User: The target is a phage protein.

Target sequence: MMKLADTVEGMNSADYKKRFIAEYQQLVIRYRGLANMLNKWDRGIELGFVPTCPRSTYNMQISAMTDYIAVLEARAVMEGIELDASAASYD

Starting antibody Fv: VH: EVQLVQSGAEVKKPGESLKISCKGSGYDFILWFIGWVRQMPGKGLEWMGIILPINSNTRYSPSFQGQVTISADKSITTAYLQWSSLKASDTAMYYCARIKLGGIRYPHHWGQGTLVTVSS VL: DIVMTQTPLSSPVTLGQPASISCRSSQSLDPKGEATLLYWLQQRPGQPPRLLIYEASKRASGVPDRFSGSGAGTDFTLKISRVEAEDVGVYYCMQSLLWTLTFGGGTKVEIK

In silico complex, binder last:
Amino acid sequence: MMKLADTVEGMNSADYKKRFIAEYQQLVIRYRGLANMLNKWDRGIELGFVPTCPRSTYNMQISAMTDYIAVLEARAVMEGIELDASAASYD
Amino acid sequence: EVQLVQSGAEVKKPGESLKISCKGSGYDFILWFIGWVRQMPGKGLEWMGIILPINSNTRYSPSFQGQVTISADKSITTAYLQWSSLKASDTAMYYCARIKLGGIRYPHHWGQGTLVTVSS
Amino acid sequence: DIVMTQTPLSSPVTLGQPASISCRSSQSLDPKGEATLLYWLQQRPGQPPRLLIYEASKRASGVPDRFSGSGAGTDFTLKISRVEAEDVGVYYCMQSLLWTLTFGGGTKVEIK
């Protein structure tokens, strides 16, 4: 599974398409992490920390992140950028 | 393997309520949208709406806004389609489908369908 | 709402002959010029639909190469180069943009 550190090289690339892919990968990694944390919270599983925001704030963040993912995926199609599916849409 | 298993066929009378289900397995249920699609007898496909189970964010087609309720219970990996008062015109096959996150949204996997018949 | 218009409604075809199905989207006529994401679905008799073509021209896994998609803007085409008996069914174009999915009215392909 891809980690945030794996996106650092792409984020610093001189190549626009590589930076785009890295942005997308980082966003998906962060989304999956937040969604998994919320799932543990909902199931009563220990998180290893105490959340300081109400659940509703995280629900808003999830919605914002999914909108951002949707836009980047649409732009990738329009701009001819092949996204790395290893961080996104992985079953 | 990814599976979407829907509840069984229903025969109902106008005015009755109904809640049909779609149980997903073999994937991370909270990371995919579940969409509902209506197909009236001999007719084409109509998108009804989608839900993201982790936060219950739900979006309806304008034609179905206020006509049905889409919900999910992520603890049992199940999405629902619900009517408070059925009409004869609700007679149709109803499919759930797992929809990819993002702008490249298409139904990856479909349930087997639930036939709803509403008649006097 | 986005409107998808398919022609023809029915396409009776002799085995081994080509079939061609057209789809037109109203979304490219919307302000701001956003592109439509186009998909083709196949629904065989008595079965749920399945994905055939995504991103207008890319075949889904396990789809034979006799199926091809093309088009741009508001006009798209699905072609079957040589229709086989297993290709009988209804074909739908579908588009998704952000949060909206809409289907064409369907085209029935049948053997005459």

Expert: The structures and outcomes discussed here are a model's predictions, plausible but never measured.

User: I number each chain sequentially, marking binder residues HC (heavy chain) or LC (light chain) and leaving target residues unprefixed. The first design pairs HC I54H with LC A35V. HC I54 rests against L38 and N39 and makes a backbone hydrogen bond to R55, while LC A35 has no consistent contact. Does the binder become less sticky?

Expert: Yes, it is predicted to be far less sticky. The model finds no reliable binding arrangement, so there are no new contacts to explain why. Histidine may fit poorly where isoleucine supplies nonpolar packing, but the mutations are not separated.

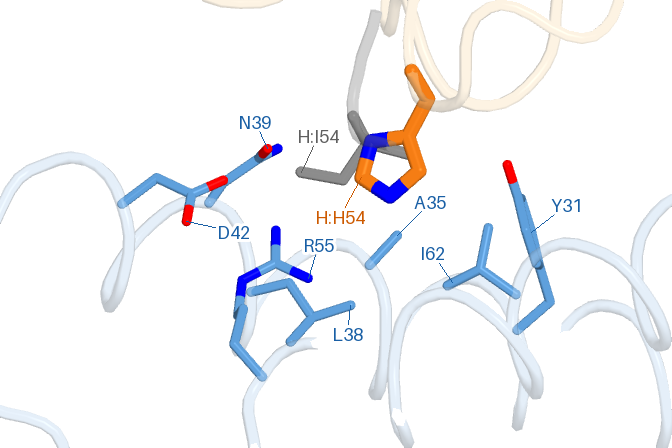
HC I54H is shown near L38, N39 and R55, with the old side chain gray, the new one orange and target residues blue. Here and below, any dashes link polar atoms that lie close in one sampled model; the text counts only contacts that most of the models share.

User: HC W32 grazes D91, and HC L101 lies against Y31, T66 and I69. Is HC W32Y with HC L101V predicted to improve on the parent sequence?

Expert: Yes, greatly, and both mutations carry forward. HC Y32 packs against Y90 and D91 and hydrogen-bonds to D91. HC V101 keeps Y31 and adds a backbone hydrogen bond to Y90, although HC G103 loses its bond to E73. Together, the smaller side chains may let the target's tail settle against the binder.

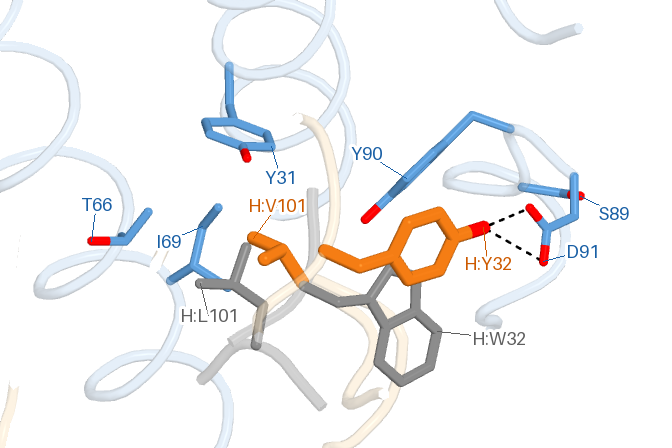
HC L101V and HC W32Y are shown with Y31, T66, I69, Y90 and D91.

User: LC L37 leans on V77. Would LC L37A tighten or loosen the grip?

Expert: Neither, in the model, so the parent sequence stays. Alanine still reaches V77, suggesting that leucine's bulk is dispensable. LC W99 loses its hydrogen bond to D67 without evident cost.

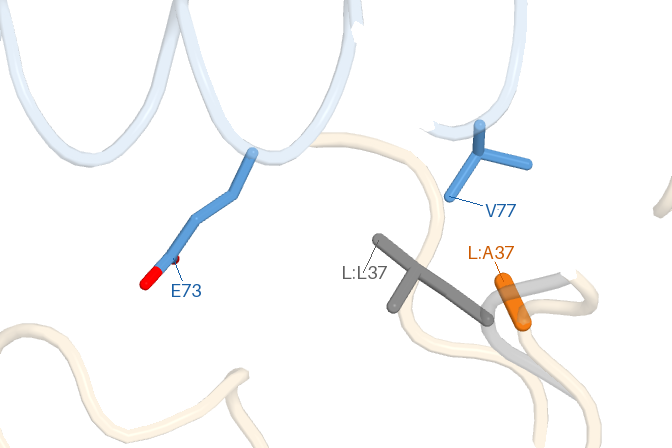
LC L37A is shown beside E73 and V77.

User: Consider LC L37Y, at that V77 contact, with LC K58H, whose lysine forms a salt bridge with E82. Does the binder become less sticky?

Expert: Yes, predicted binding weakens. Tyrosine still meets V77, but histidine has no stable partner, and HC K100 leaves Y90. The lost salt bridge is a likely cause, since histidine is shorter and mostly uncharged.

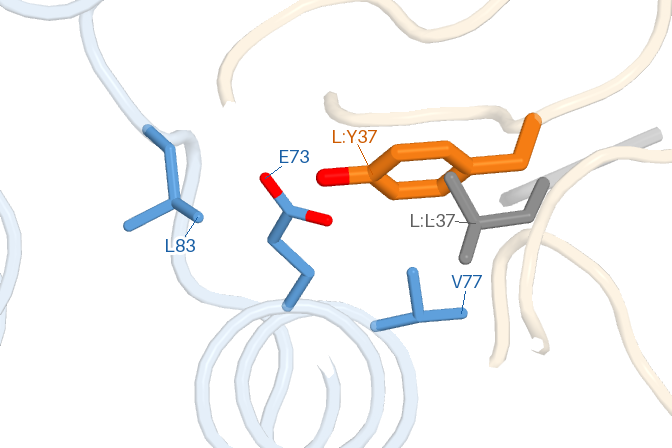
LC L37Y is shown with E73, V77 and L83.

User: HC L52 touches Y31, and LC K58 pairs with E82. Is HC L52Y with LC K58D an improvement?

Expert: No, it is a large predicted step backward. HC Y52 hydrogen-bonds to Y31 and contacts Y31, I62 and T66, but HC I54 loses N39 and HC N55 loses I62. The ring may displace its neighbors, while aspartate gives up the salt bridge and may be repelled by E82.

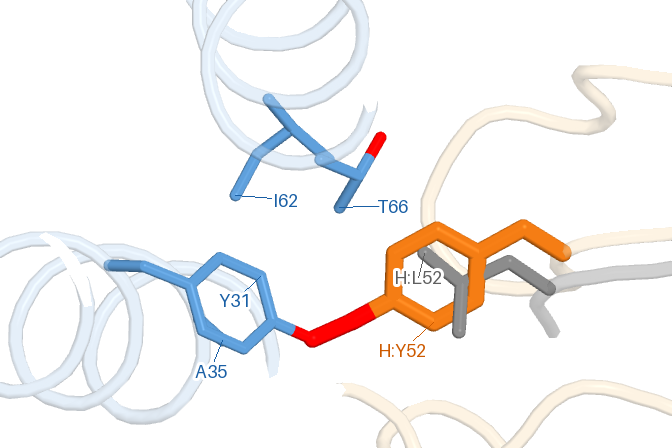
HC L52Y is shown among Y31, A35, I62 and T66.

User: HC I104 touches L83 and makes a backbone hydrogen bond to E73, while LC L97 sits on A74. Would HC I104D with LC L97I tighten or loosen the grip?

Expert: Likely neither, by the prediction, and the parent sequence stands. LC I97 keeps A74, whereas HC D104 disengages. Gains elsewhere, including a salt bridge from HC D28 to R43, may compensate.

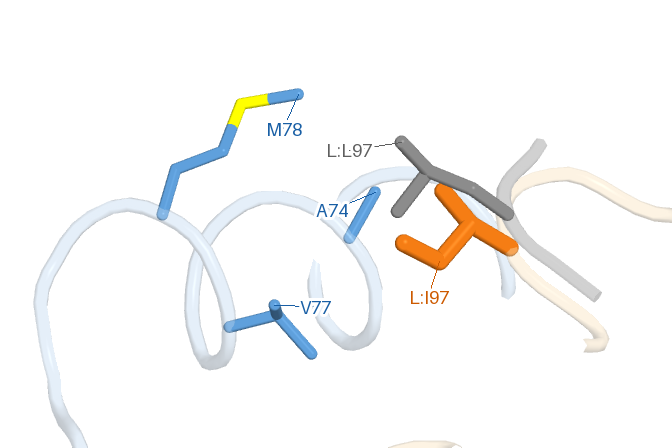
LC L97I is shown near A74, V77 and M78.

User: HC R98 forms a salt bridge with D91. With HC R98K, does the binder become less sticky?

Expert: No, it is modelled as about equally sticky, and arginine stays. Lysine only brushes D91, while HC G103 regains its backbone bond to E73. Keeping a positive charge nearby may suffice.

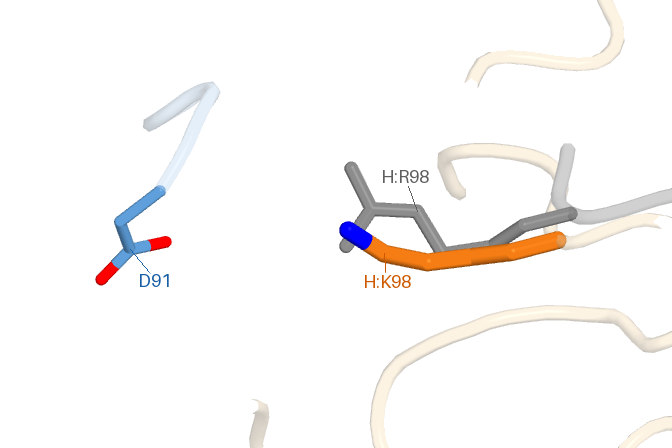
HC R98K is shown with D91.

User: HC V101 touches Y31 and bonds through the backbone to Y90, and HC I104 engages E73 and L83. Does HC V101I with HC I104T improve on the parent sequence?

Expert: No, the prediction is a step backward. HC I101 keeps Y31 but loses the Y90 bond, and HC T104 has no lasting contact. Since an earlier design tolerates losing the HC I104 contacts, extra bulk at HC 101 is the likelier cause.

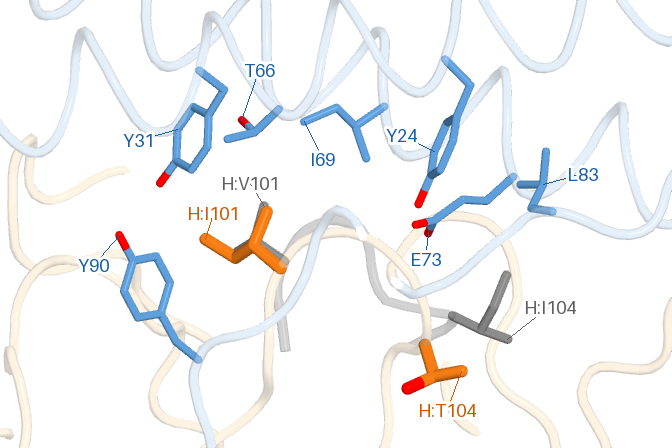
HC V101I and HC I104T are shown with Y31, E73, L83 and Y90.

User: LC D30 just reaches V77. Would LC D30P tighten or loosen the grip?

Expert: The computed grip hardly changes, so the mutation is not kept. Proline only skims V77 and G80, which suggests a peripheral position.

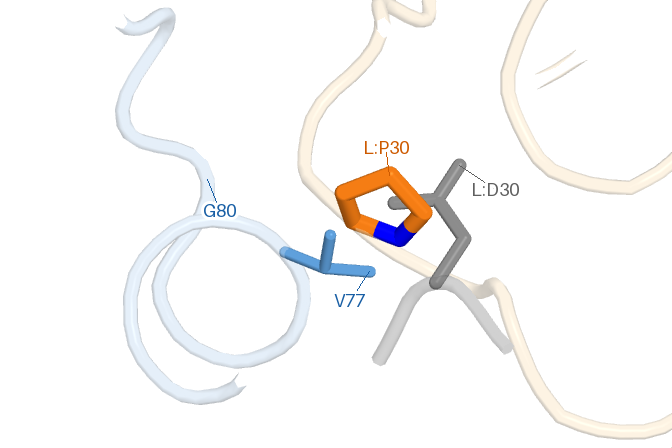
LC D30P is shown beside V77 and G80.

User: LC A35 lightly touches I81 and E82, and LC L37 rests on V77. With LC A35Y and LC L37I, does the binder become less sticky?

Expert: No, it is predicted to be stickier, and both mutations join the parent sequence. LC Y35 spreads across A76, V77, G80, I81 and E82, while LC I37 keeps V77. Elsewhere, HC L31 gains A35 and N36. The broad ring plausibly covers a helix end and loop that alanine can scarcely reach, though this design does not isolate it.

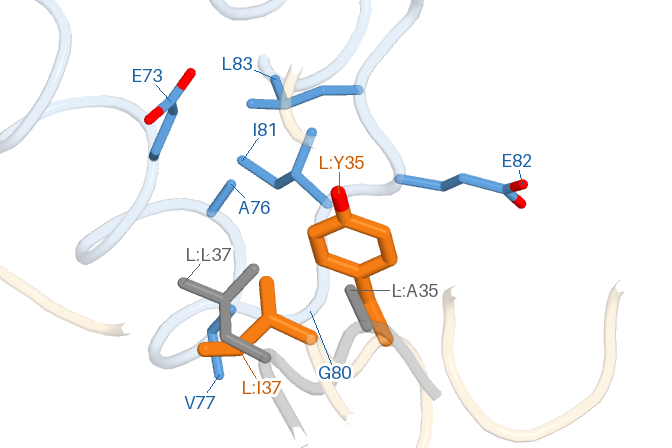
LC A35Y and LC L37I are shown with A76, V77, G80, I81 and E82.

User: HC K100 grazes A88 and Y90, and LC Y35 covers that helix end. Is HC K100S with LC Y35A an improvement?

Expert: No, it is a step backward in the model. Serine makes no consistent contact, alanine touches the patch only faintly, and HC G102 loses its backbone bond to Y24. This fits a useful role for the ring, although the serine may also cost something.

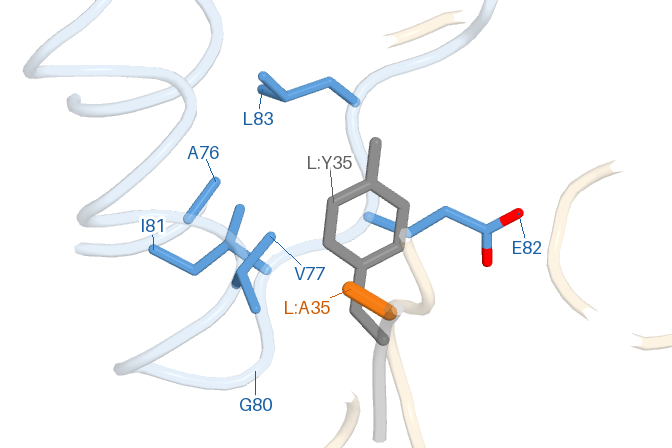
LC Y35A is shown against A76, V77 and G80 through L83.

User: LC E34 forms a salt bridge with K17 and lies against G80. Would LC E34W tighten or loosen the grip?

Expert: It is expected to loosen it. Tryptophan merely brushes V77, LC P31 loses M78, and LC Y35 loses A76. A large neutral ring cannot replace the charge pair and probably unsettles the loop.

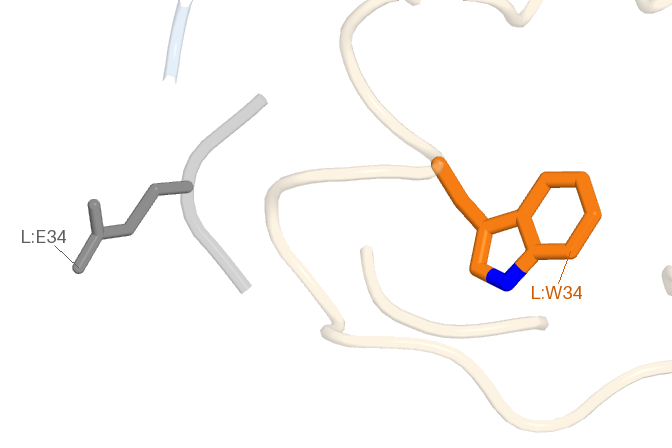
LC E34W is shown with the old binder laid onto the new pose and no target residue close enough to draw.

User: HC I30 presses against N39. With HC I30A, does the binder become less sticky?

Expert: No, the model makes it stickier, and the mutation carries forward. Alanine hardly reaches N39, but neighboring HC L31 now packs there, while HC N55 loses its hydrogen bond to S63. Trimming one side chain may let the next sit better against the helix.

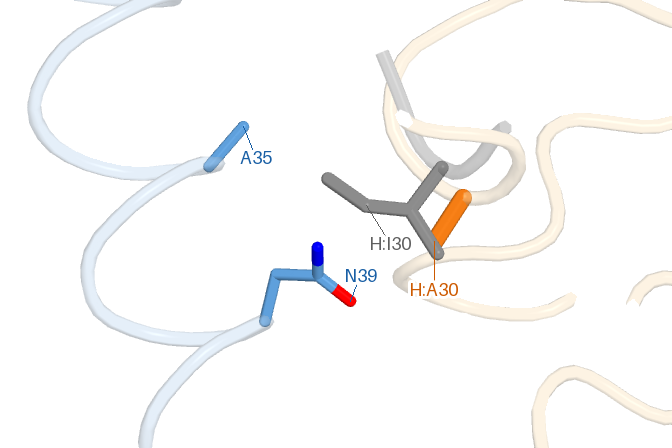
HC I30A is shown near A35 and N39.

User: HC V101 engages Y31 and Y90, and LC E34 engages K17 and G80. Does HC V101L with LC E34Y improve on the parent sequence?

Expert: No, it is a predicted setback. Leucine keeps Y31 without the backbone bond to Y90, and tyrosine trades the K17 salt bridge for contact with E82. Both losses echo earlier designs, so both may contribute.

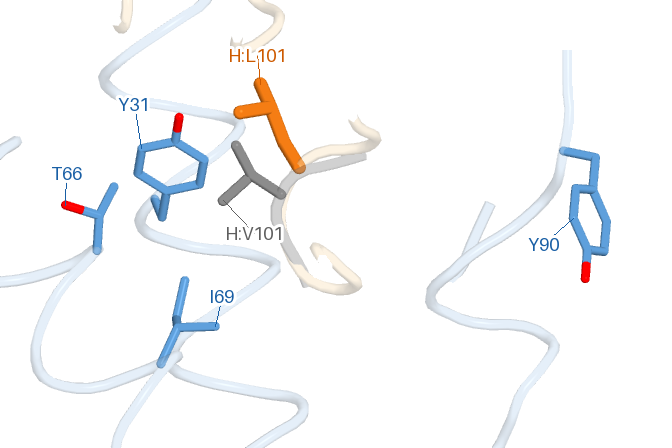
HC V101L is shown with Y31, T66, I69 and Y90.

User: Take HC V101M, at the same Y31 and Y90 site, with LC Y35K, whose ring covers A76, V77 and G80 through L83. Would they tighten or loosen the grip?

Expert: They loosen the modelled grip. Methionine contacts I69 and Y90 but lacks the backbone bond, and lysine only grazes V77. Flexible chains seem poor substitutes for a compact valine and a flat ring, though their shares are unclear.

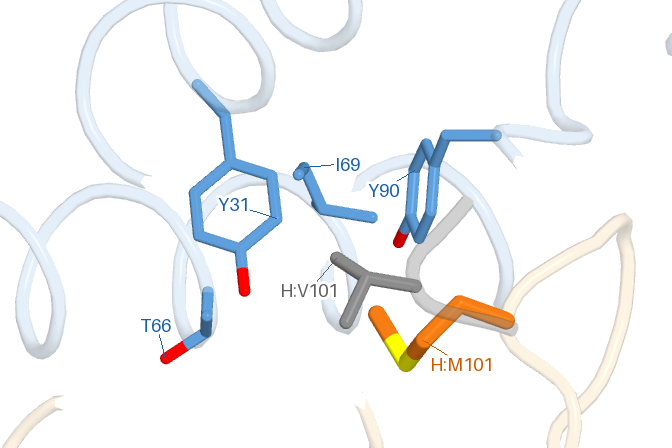
HC V101M is shown among Y31, T66, I69 and Y90.

User: HC R98 pairs with D91, and LC Y35 covers the patch around V77. With HC R98G and LC Y35K, does the binder become less sticky?

Expert: Yes, far less sticky by the prediction. Neither new residue holds a contact, and HC L31 loses A35, N36 and its backbone bond to Y31. Beyond the missing ring, glycine removes the charge that HC R98K preserves and may make the loop's base too flexible.

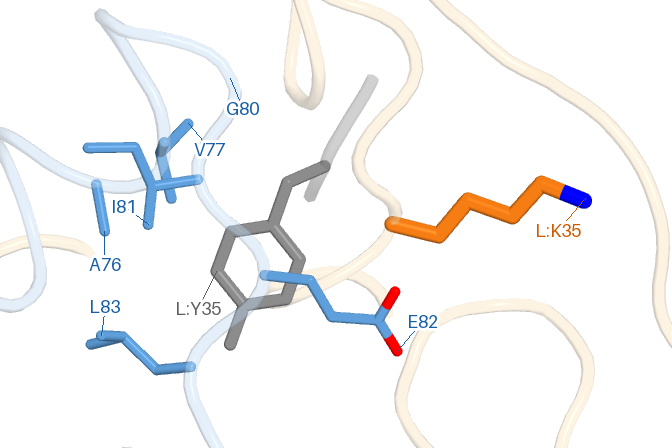
LC Y35K is shown with A76, V77 and G80 through L83.

User: HC L31 touches A35, N36 and N39 and makes a backbone hydrogen bond to Y31, while HC G102 makes one to Y24. Is HC L31A with HC G102M an improvement?

Expert: No, it is a large computed step backward. Alanine barely reaches N39. Methionine contacts V28, Y31, R32 and I69, but the Y24 bond disappears, as does the bond from HC V101 to Y90. The added side chain may push the loop out of place, compounding the lost leucine packing.

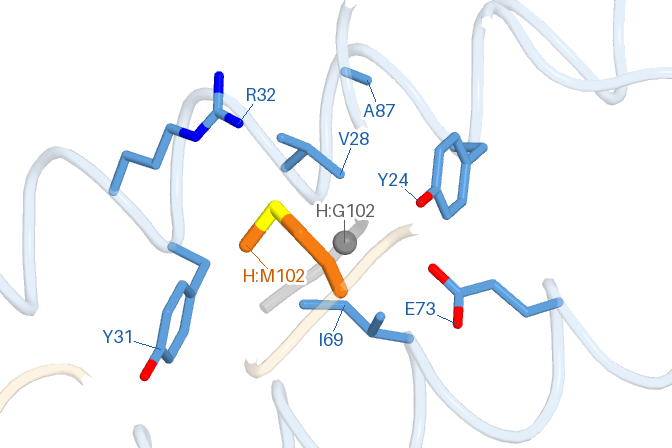
HC G102M is shown with Y24, V28, Y31, R32 and I69.

User: Which design ranks highest overall?

Expert: The one carrying HC I30A, HC W32Y, HC L101V, LC A35Y and LC L37I, which is predicted to bind far better than the start.

Its sequence: VH: EVQLVQSGAEVKKPGESLKISCKGSGYDFALYFIGWVRQMPGKGLEWMGIILPINSNTRYSPSFQGQVTISADKSITTAYLQWSSLKASDTAMYYCARIKVGGIRYPHHWGQGTLVTVSS VL: DIVMTQTPLSSPVTLGQPASISCRSSQSLDPKGEYTILYWLQQRPGQPPRLLIYEASKRASGVPDRFSGSGAGTDFTLKISRVEAEDVGVYYCMQSLLWTLTFGGGTKVEIK

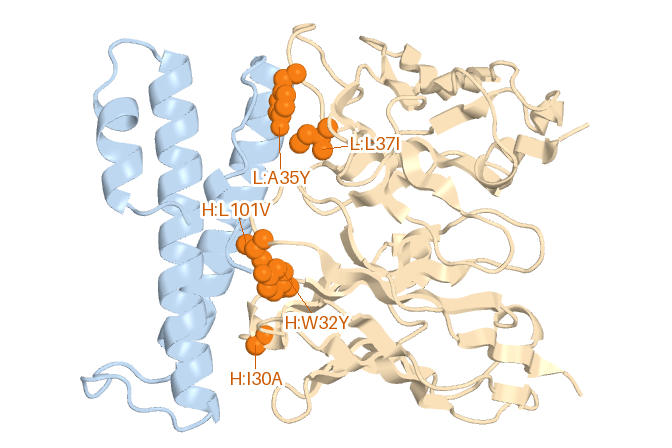
The whole final complex is shown with the target pale blue, the binder pale orange and side chains that differ from the start as orange spheres.

User: What does this target want from a binder?

Expert: On the heavy chain, the predictions favor compact residues that allow backbone hydrogen bonds, namely HC V101 to Y90 and HC G102 to Y24, alongside HC Y32 and a positive HC 98 near D91. Along the target's helices, they favor a small HC 30 and nonpolar packing from HC L31, HC L52 and HC I54.

On the light chain, they favor tyrosine at LC 35 over the patch from A76 to L83, an acidic LC 34 facing K17 and a basic LC 58 facing E82. LC 30 and LC 37 appear more tolerant.

They disfavor extra bulk at HC 52, HC 101 and HC 102, histidine at HC 54, and loss of the LC 35 ring or either light-chain salt bridge. Most of these preferences are inferred from paired mutations, so individual contributions remain uncertain.